# Minibinder design against PhaE

The target is poly(3-hydroxyalkanoate) polymerase subunit PhaE.

Target sequence: MNEERPEEQQGEQHTTEEQKRRGVEKIWDATLGTWHSATFRAAKYSKLVQKKIDLNAVHKKITAAHTDLGKKIDEFYHSGTSDIMNHEEVRQMLASLSELRQQAAALEEEIATIRSQEMPTDEPHEESPPEGTA

Starting binder: LSKLDKRFDLEELVKLLEEEIEKFIDKYLDSDDDDDDDDGDFVLFLLLMYQLILSEIKEEFEKFRK

Folding the sequences together gives this model.
Amino acid sequence: MNEERPEEQQGEQHTTEEQKRRGVEKIWDATLGTWHSATFRAAKYSKLVQKKIDLNAVHKKITAAHTDLGKKIDEFYHSGTSDIMNHEEVRQMLASLSELRQQAAALEEEIATIRSQEMPTDEPHEESPPEGTA
Amino acid sequence: LSKLDKRFDLEELVKLLEEEIEKFIDKYLDSDDDDDDDDGDFVLFLLLMYQLILSEIKEEFEKFRK
């Protein structure tokens, strides 16, 4: 009842089929890895573009505010208003410009941070080698 | 196996698309033009289409894994 007969052809067939299966699994895993990397990068770029759109919108508001300020100052000059720079309306416009500039600077910092910190060249681990506390 | 060959061609296409999209994004992010909002909307549209293509490719690969 010992069927030690030469099942070597079965052995080779089993090995060949196992090699094919491992090859397909490796290709599948590599493809999923590439897909996951591409998906994360696309999401990162989408966030960066959205922040740039927001920044451009703030810049347009600043340009409009500069135009309004120039018109107001011109109106005061032609009306003979003294001490234009201390006029309450001018001060409010300047304060609004300062707030818009702070918004733009914050958006610029966010963009720079996302571009530099989330675009590692060849260091895949999240914690930095010398100081990876997290 | 011929389905695996098609998948390999699609993977190469994805890499080429990613390279082209990255060029547009870097140019857009470095732009100092406060031009038209259409540029930002166009780049977001390209990224949306790219994400849809990636999703379609994933679903095709999952069908092969039955």

All structures and effects here are computed predictions, with no binding measurements behind them.

## 1. D33N + F64A

The binder's D33 grazes target N56, and its F64 has no lasting contact. Adding D33N + F64A should make binding no different. N33 still grazes N56 and A64 stays free, so both positions seem peripheral. The starting design remains the parent, the best design so far.

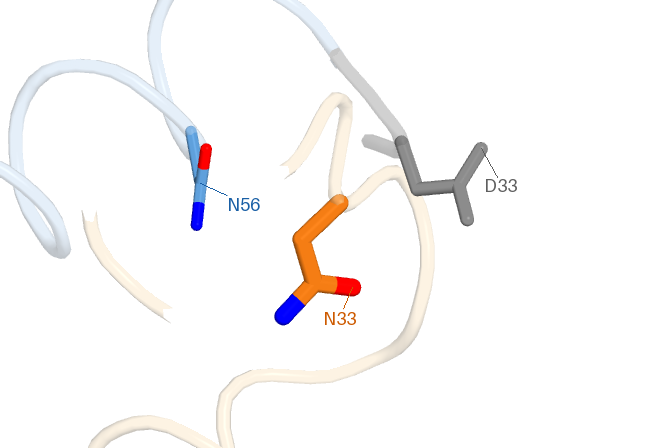
D33N near target N56, with old side chains gray, new ones orange and target residues blue. Throughout, dashed lines are the polar contacts of just the one model drawn; the discussion ignores those that don't recur across predictions.

## 2. Q51L + R65L

Binder Q51 rests on target A42, and binder R65 on target W28. With Q51L + R65L introduced, predicted affinity falls. Both leucines keep those partners, while binder Y50 gains target A38 and binder L47 loses target V49. The helix may have shifted, and the parent stays.

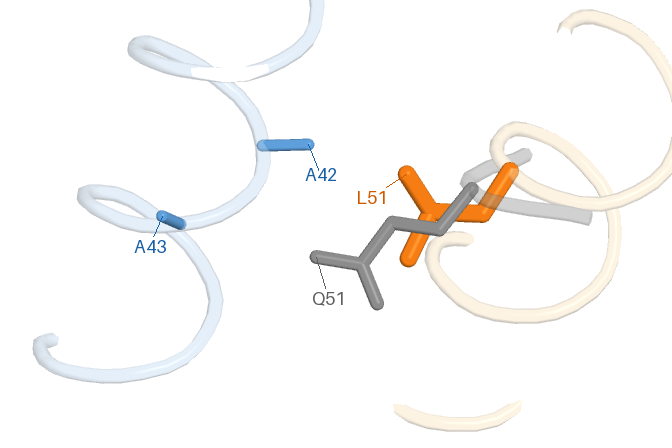
Q51L with target A42 and A43.

## 3. D34L + F61M

Binder D34 skims target N56, H59 and K60, while binder F61 lies against target W28 and T31. The D34L + F61M mutant is predicted to bind more strongly and becomes the parent. L34 packs against all three of its neighbors and makes a backbone hydrogen bond to K60. Flexible M61 additionally reaches target L32. Either gain in nonpolar contact could be responsible.

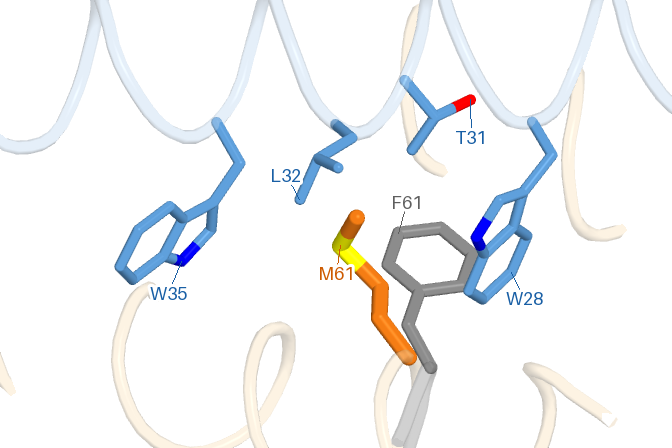
F61M with target W28, T31, L32 and W35, the old binder overlaid on the new pose.

## 4. R7S + I57F

Binder R7 leans on target I27 and W28, and binder I57 brushes target W35. After R7S + I57F, the modelled hold is about as tight as the parent's. S7 only grazes target T31, while F57 settles against it, so a loss and a gain may cancel. Neither is kept.

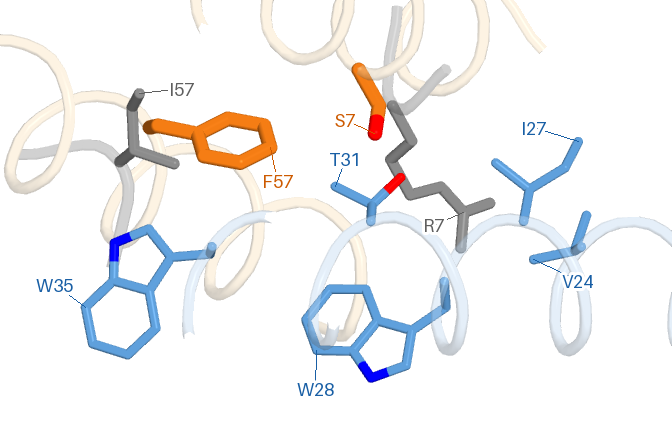
R7S + I57F with target I27, W28, T31 and W35.

## 5. I25S + L54Y

Binder I25 sits on target Y45. Binder L54 contacts target W35 and A38, with a backbone hydrogen bond to W35. Basically, I25S + L54Y pushes predicted binding sharply downward. The mutant cannot be placed reliably and is dropped. Serine may strip away nonpolar packing, or tyrosine may crowd the target helix.

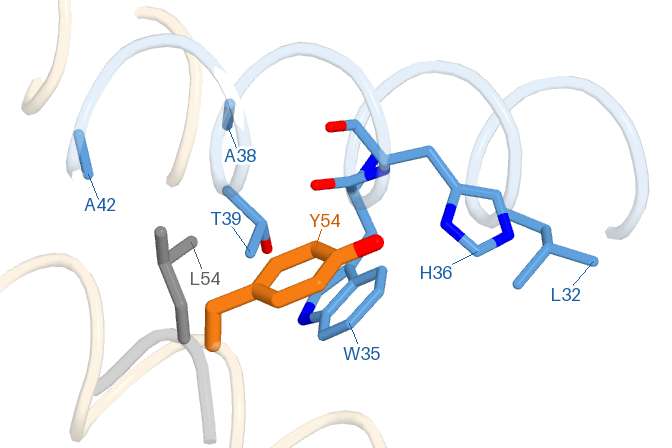
L54Y overlaid on the parent's pose, with target W35, A38 and T39.

## 6. L10N + L29Y

Binder L10 has no persistent target contact. Binder L29 nestles among target L48, K52 and R115, its backbone hydrogen-bonded to K52. Adding L10N + L29Y should make binding far weaker. No dependable binding mode emerges, and the parent stays. Tyrosine may be too bulky here, or asparagine may destabilize the binder's helix.

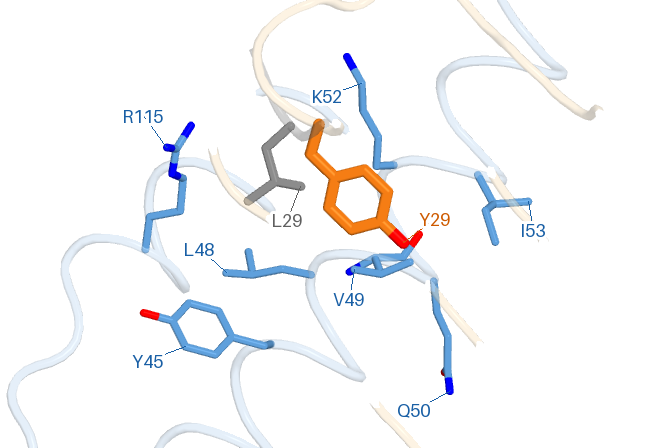
L29Y overlaid on the parent's pose, with target L48, K52 and R115.

## 7. L4I + Y50F

Binder L4 touches target V24, and binder Y50 touches target A42. With L4I + Y50F introduced, computed affinity falls steeply. The mutant's placement is uncertain, so contacts cannot show whether the altered branching or the missing hydroxyl matters. Both are discarded.

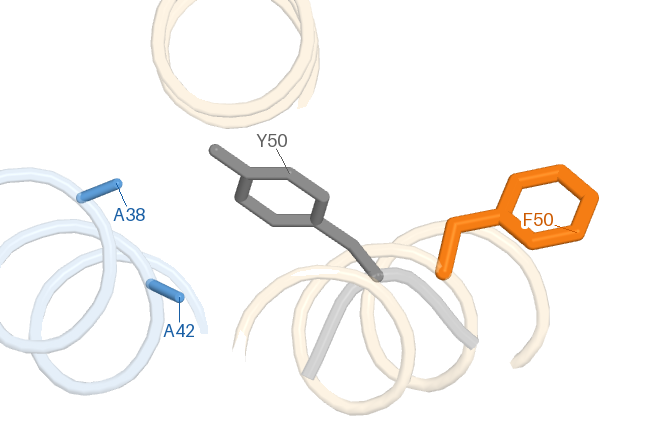
Y50F overlaid on the parent's pose, with target A38 and A42.

## 8. R65L

Binder R65 lies against target W28. The R65L mutant is predicted to bind as strongly as the parent, which stays. Leucine keeps the contact, suggesting that nonpolar surface suffices. This points toward Q51L as the liability in mutant 2, although that had a different parent.

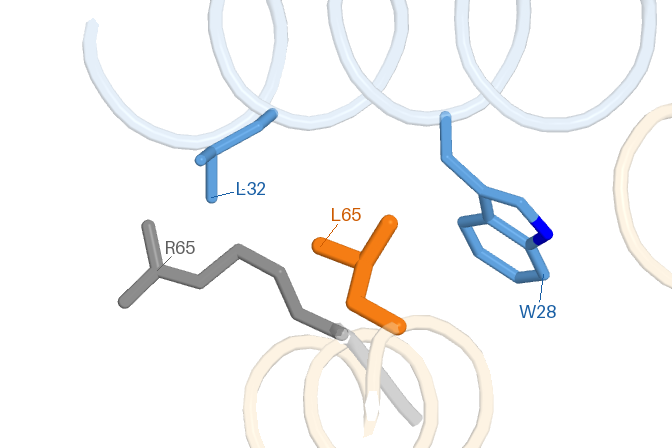
R65L with target W28 and L32.

## 9. F8Y + D30F

Binder F8 has no regular target partner, while binder D30 forms a salt bridge with target R115. After F8Y + D30F, the modelled hold is far looser. The complex is poorly defined, and the mutant is dropped. Losing the charge pair is a plausible cause, though F8Y may contribute.

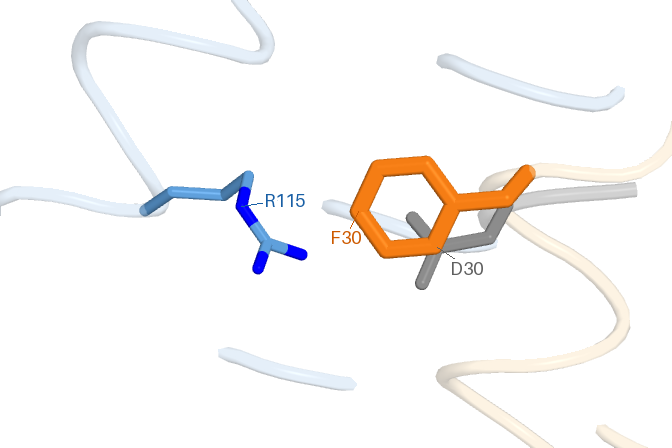
D30F with target R115.

## 10. E18D

Binder E18 packs against target A38 and R41 and forms a salt bridge with R41. Basically, E18D pushes predicted binding strongly upward, making this the new parent. D18 retains the bridge and the A38 contact. Binder V14, I21 and D37 gain packing on target W35, Y45 and K60 respectively, although binder E22 loses its hydrogen bond to Y45 and binder L34 leaves target N56. The shorter acid may let the helices sit closer without sacrificing the charge pair.

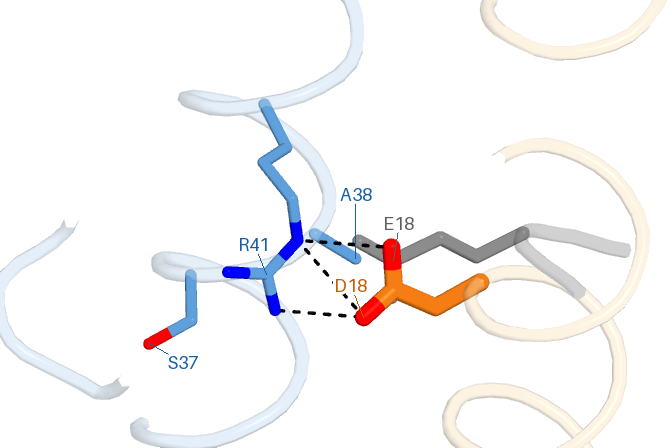
E18D with target S37, A38 and R41.

## 11. V14I + Y50F

Binder V14 contacts target T34 and W35, and binder Y50 contacts target A42. Adding V14I + Y50F should make binding much weaker. Both keep their partners and F50 adds target A38, while binder D37 loses packing on target K60. These small shifts hardly explain the drop, but Y50F also featured in mutant 7. The parent stays.

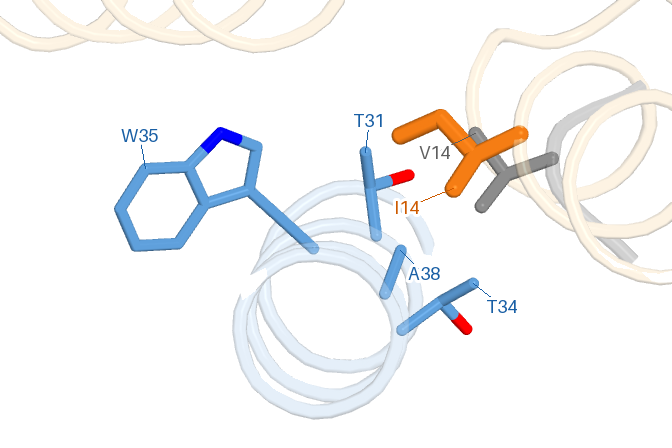
V14I with target T31, T34, W35 and A38.

## 12. E22A + Y50F

Binder E22 rests on target Y45, and binder Y50 on target A42. With E22A + Y50F introduced, predicted affinity falls sharply. A22 keeps Y45 and F50 again adds target A38, but binder V14 loses target W35. Every mutant carrying Y50F has fared badly, suggesting that the hydroxyl matters, though it has not been removed alone. Neither mutation is kept.

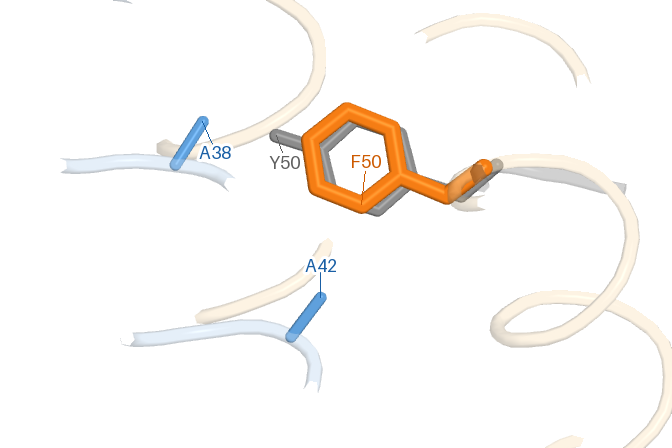
Y50F with target A38 and A42.

## 13. I57L + F64Y

Binder I57 and F64 lightly touch target W35 and V24 respectively. The I57L + F64Y mutant is predicted to bind more weakly than the parent and is dropped. Neither new residue holds a contact. Binder E11, V14 and D37 also lose packing on target A30, W35 and K60, suggesting a wider shift.

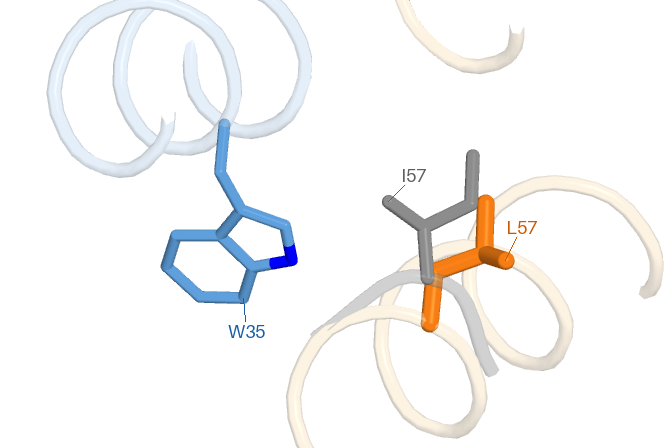
I57L with target W35.

## 14. I21V

Binder I21 packs against target Y45. After I21V, the modelled hold is about as tight as before. Valine still reaches the ring, so the extra carbon seems dispensable. The parent is unchanged.

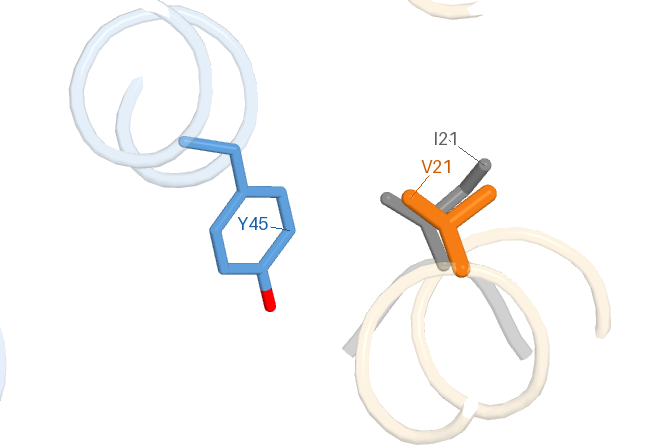
I21V with target Y45.

## 15. S31I + K58Q

The backbone of binder S31 hydrogen-bonds to target K52, and binder K58 lies along target L32 and W35. Basically, S31I + K58Q pushes predicted binding far downward. I31 keeps the bond, but Q58 merely brushes target T39, and binder L54 loses its backbone bond to W35. Lysine's long nonpolar stem may be what this patch needs, though S31I could also strain the loop. The parent stays.

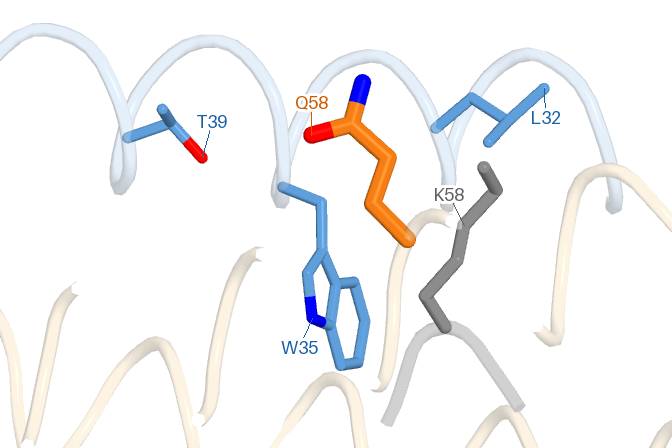
K58Q with target L32, W35 and T39.

## 16. D18G + S55N

Binder D18 touches target A38 and pairs with target R41, while binder S55 grazes target W35. Adding D18G + S55N should make binding weaker. N55 still grazes W35, but G18 loses both partners, and binder V14 and I21 lose target W35 and Y45. Binder E22 takes over the R41 salt bridge, perhaps cushioning the loss. The mutant is dropped.

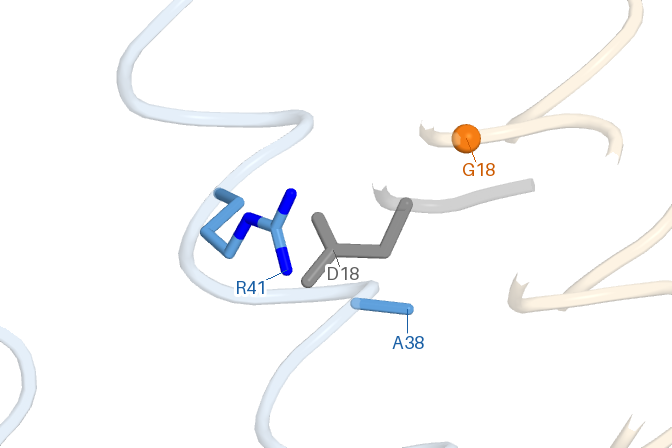
D18G with target A38 and R41.

## 17. I57L

Binder I57 makes glancing contact with target W35. With I57L introduced, computed affinity falls steeply, so the parent stays. L57 loses that contact, binder E11 loses packing on target A30 and T31, and binder D18 leaves target A38. Position 57 may help set how the binder's helices fit together. Phenylalanine was tolerated alongside R7S in an earlier parent, so the problem may be leucine's particular shape.

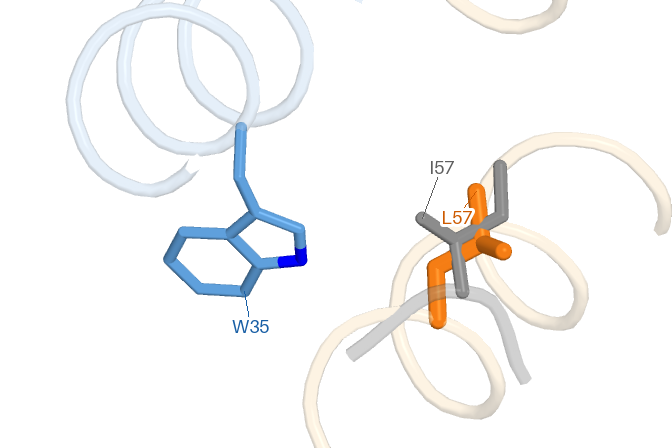
I57L with target W35.

## 18. S2T

Binder S2 makes no sustained target contact. The S2T mutant is predicted to bind as strongly as the parent and is not kept. Threonine also stays clear of the target, which probably explains the lack of effect.

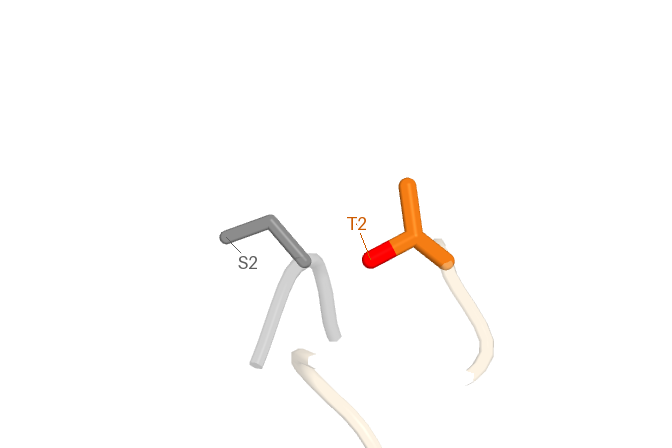
S2T, with the old binder overlaid on the new pose and no target residue nearby.

## 19. I25V

Binder I25 sits against target Y45. After I25V, the modelled hold is about as tight as the parent's. Valine keeps the contact, and binder Y28 gains a hydrogen bond to target N56. A smaller nonpolar residue apparently suffices, and the parent stays.

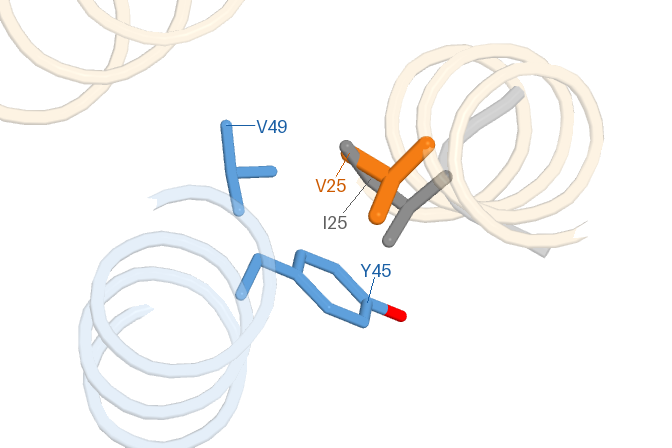
I25V with target Y45 and V49.

## What the predictions favor

The best design is mutant 10, carrying E18D + D34L + F61M. It is predicted to bind far better than the start, with a confidently modelled interface.

Final binder: LSKLDKRFDLEELVKLLDEEIEKFIDKYLDSDDLDDDDDGDFVLFLLLMYQLILSEIKEEMEKFRK

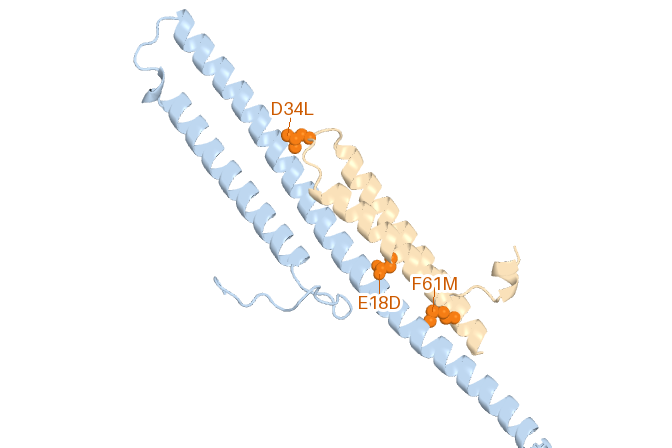
The final complex, with target pale blue, binder pale orange and mutated side chains as orange spheres.

The predictions favor nonpolar packing along the target's helical surface. Binder L54, M61 and the stem of K58 cover target W35, with M61 also reaching W28, T31 and L32. Binder I21, I25, L29, V43, L44 and L47 cover the stretch from target Y45 to I53. Valine suffices at 21 or 25.

Acids suit the target's basic residues: binder D18 pairs with R41, D26 and D30 with R115, and D37 with K60. Aspartate instead of glutamate at 18 is the clearest single gain.

The clearest change to avoid is I57L, and Y50F is consistently suspect. Larger rings at binder positions 29 or 54, serine at 25, leucine at 51, and loss of D18, D30 or K58 also look risky, though each appears only alongside another mutation.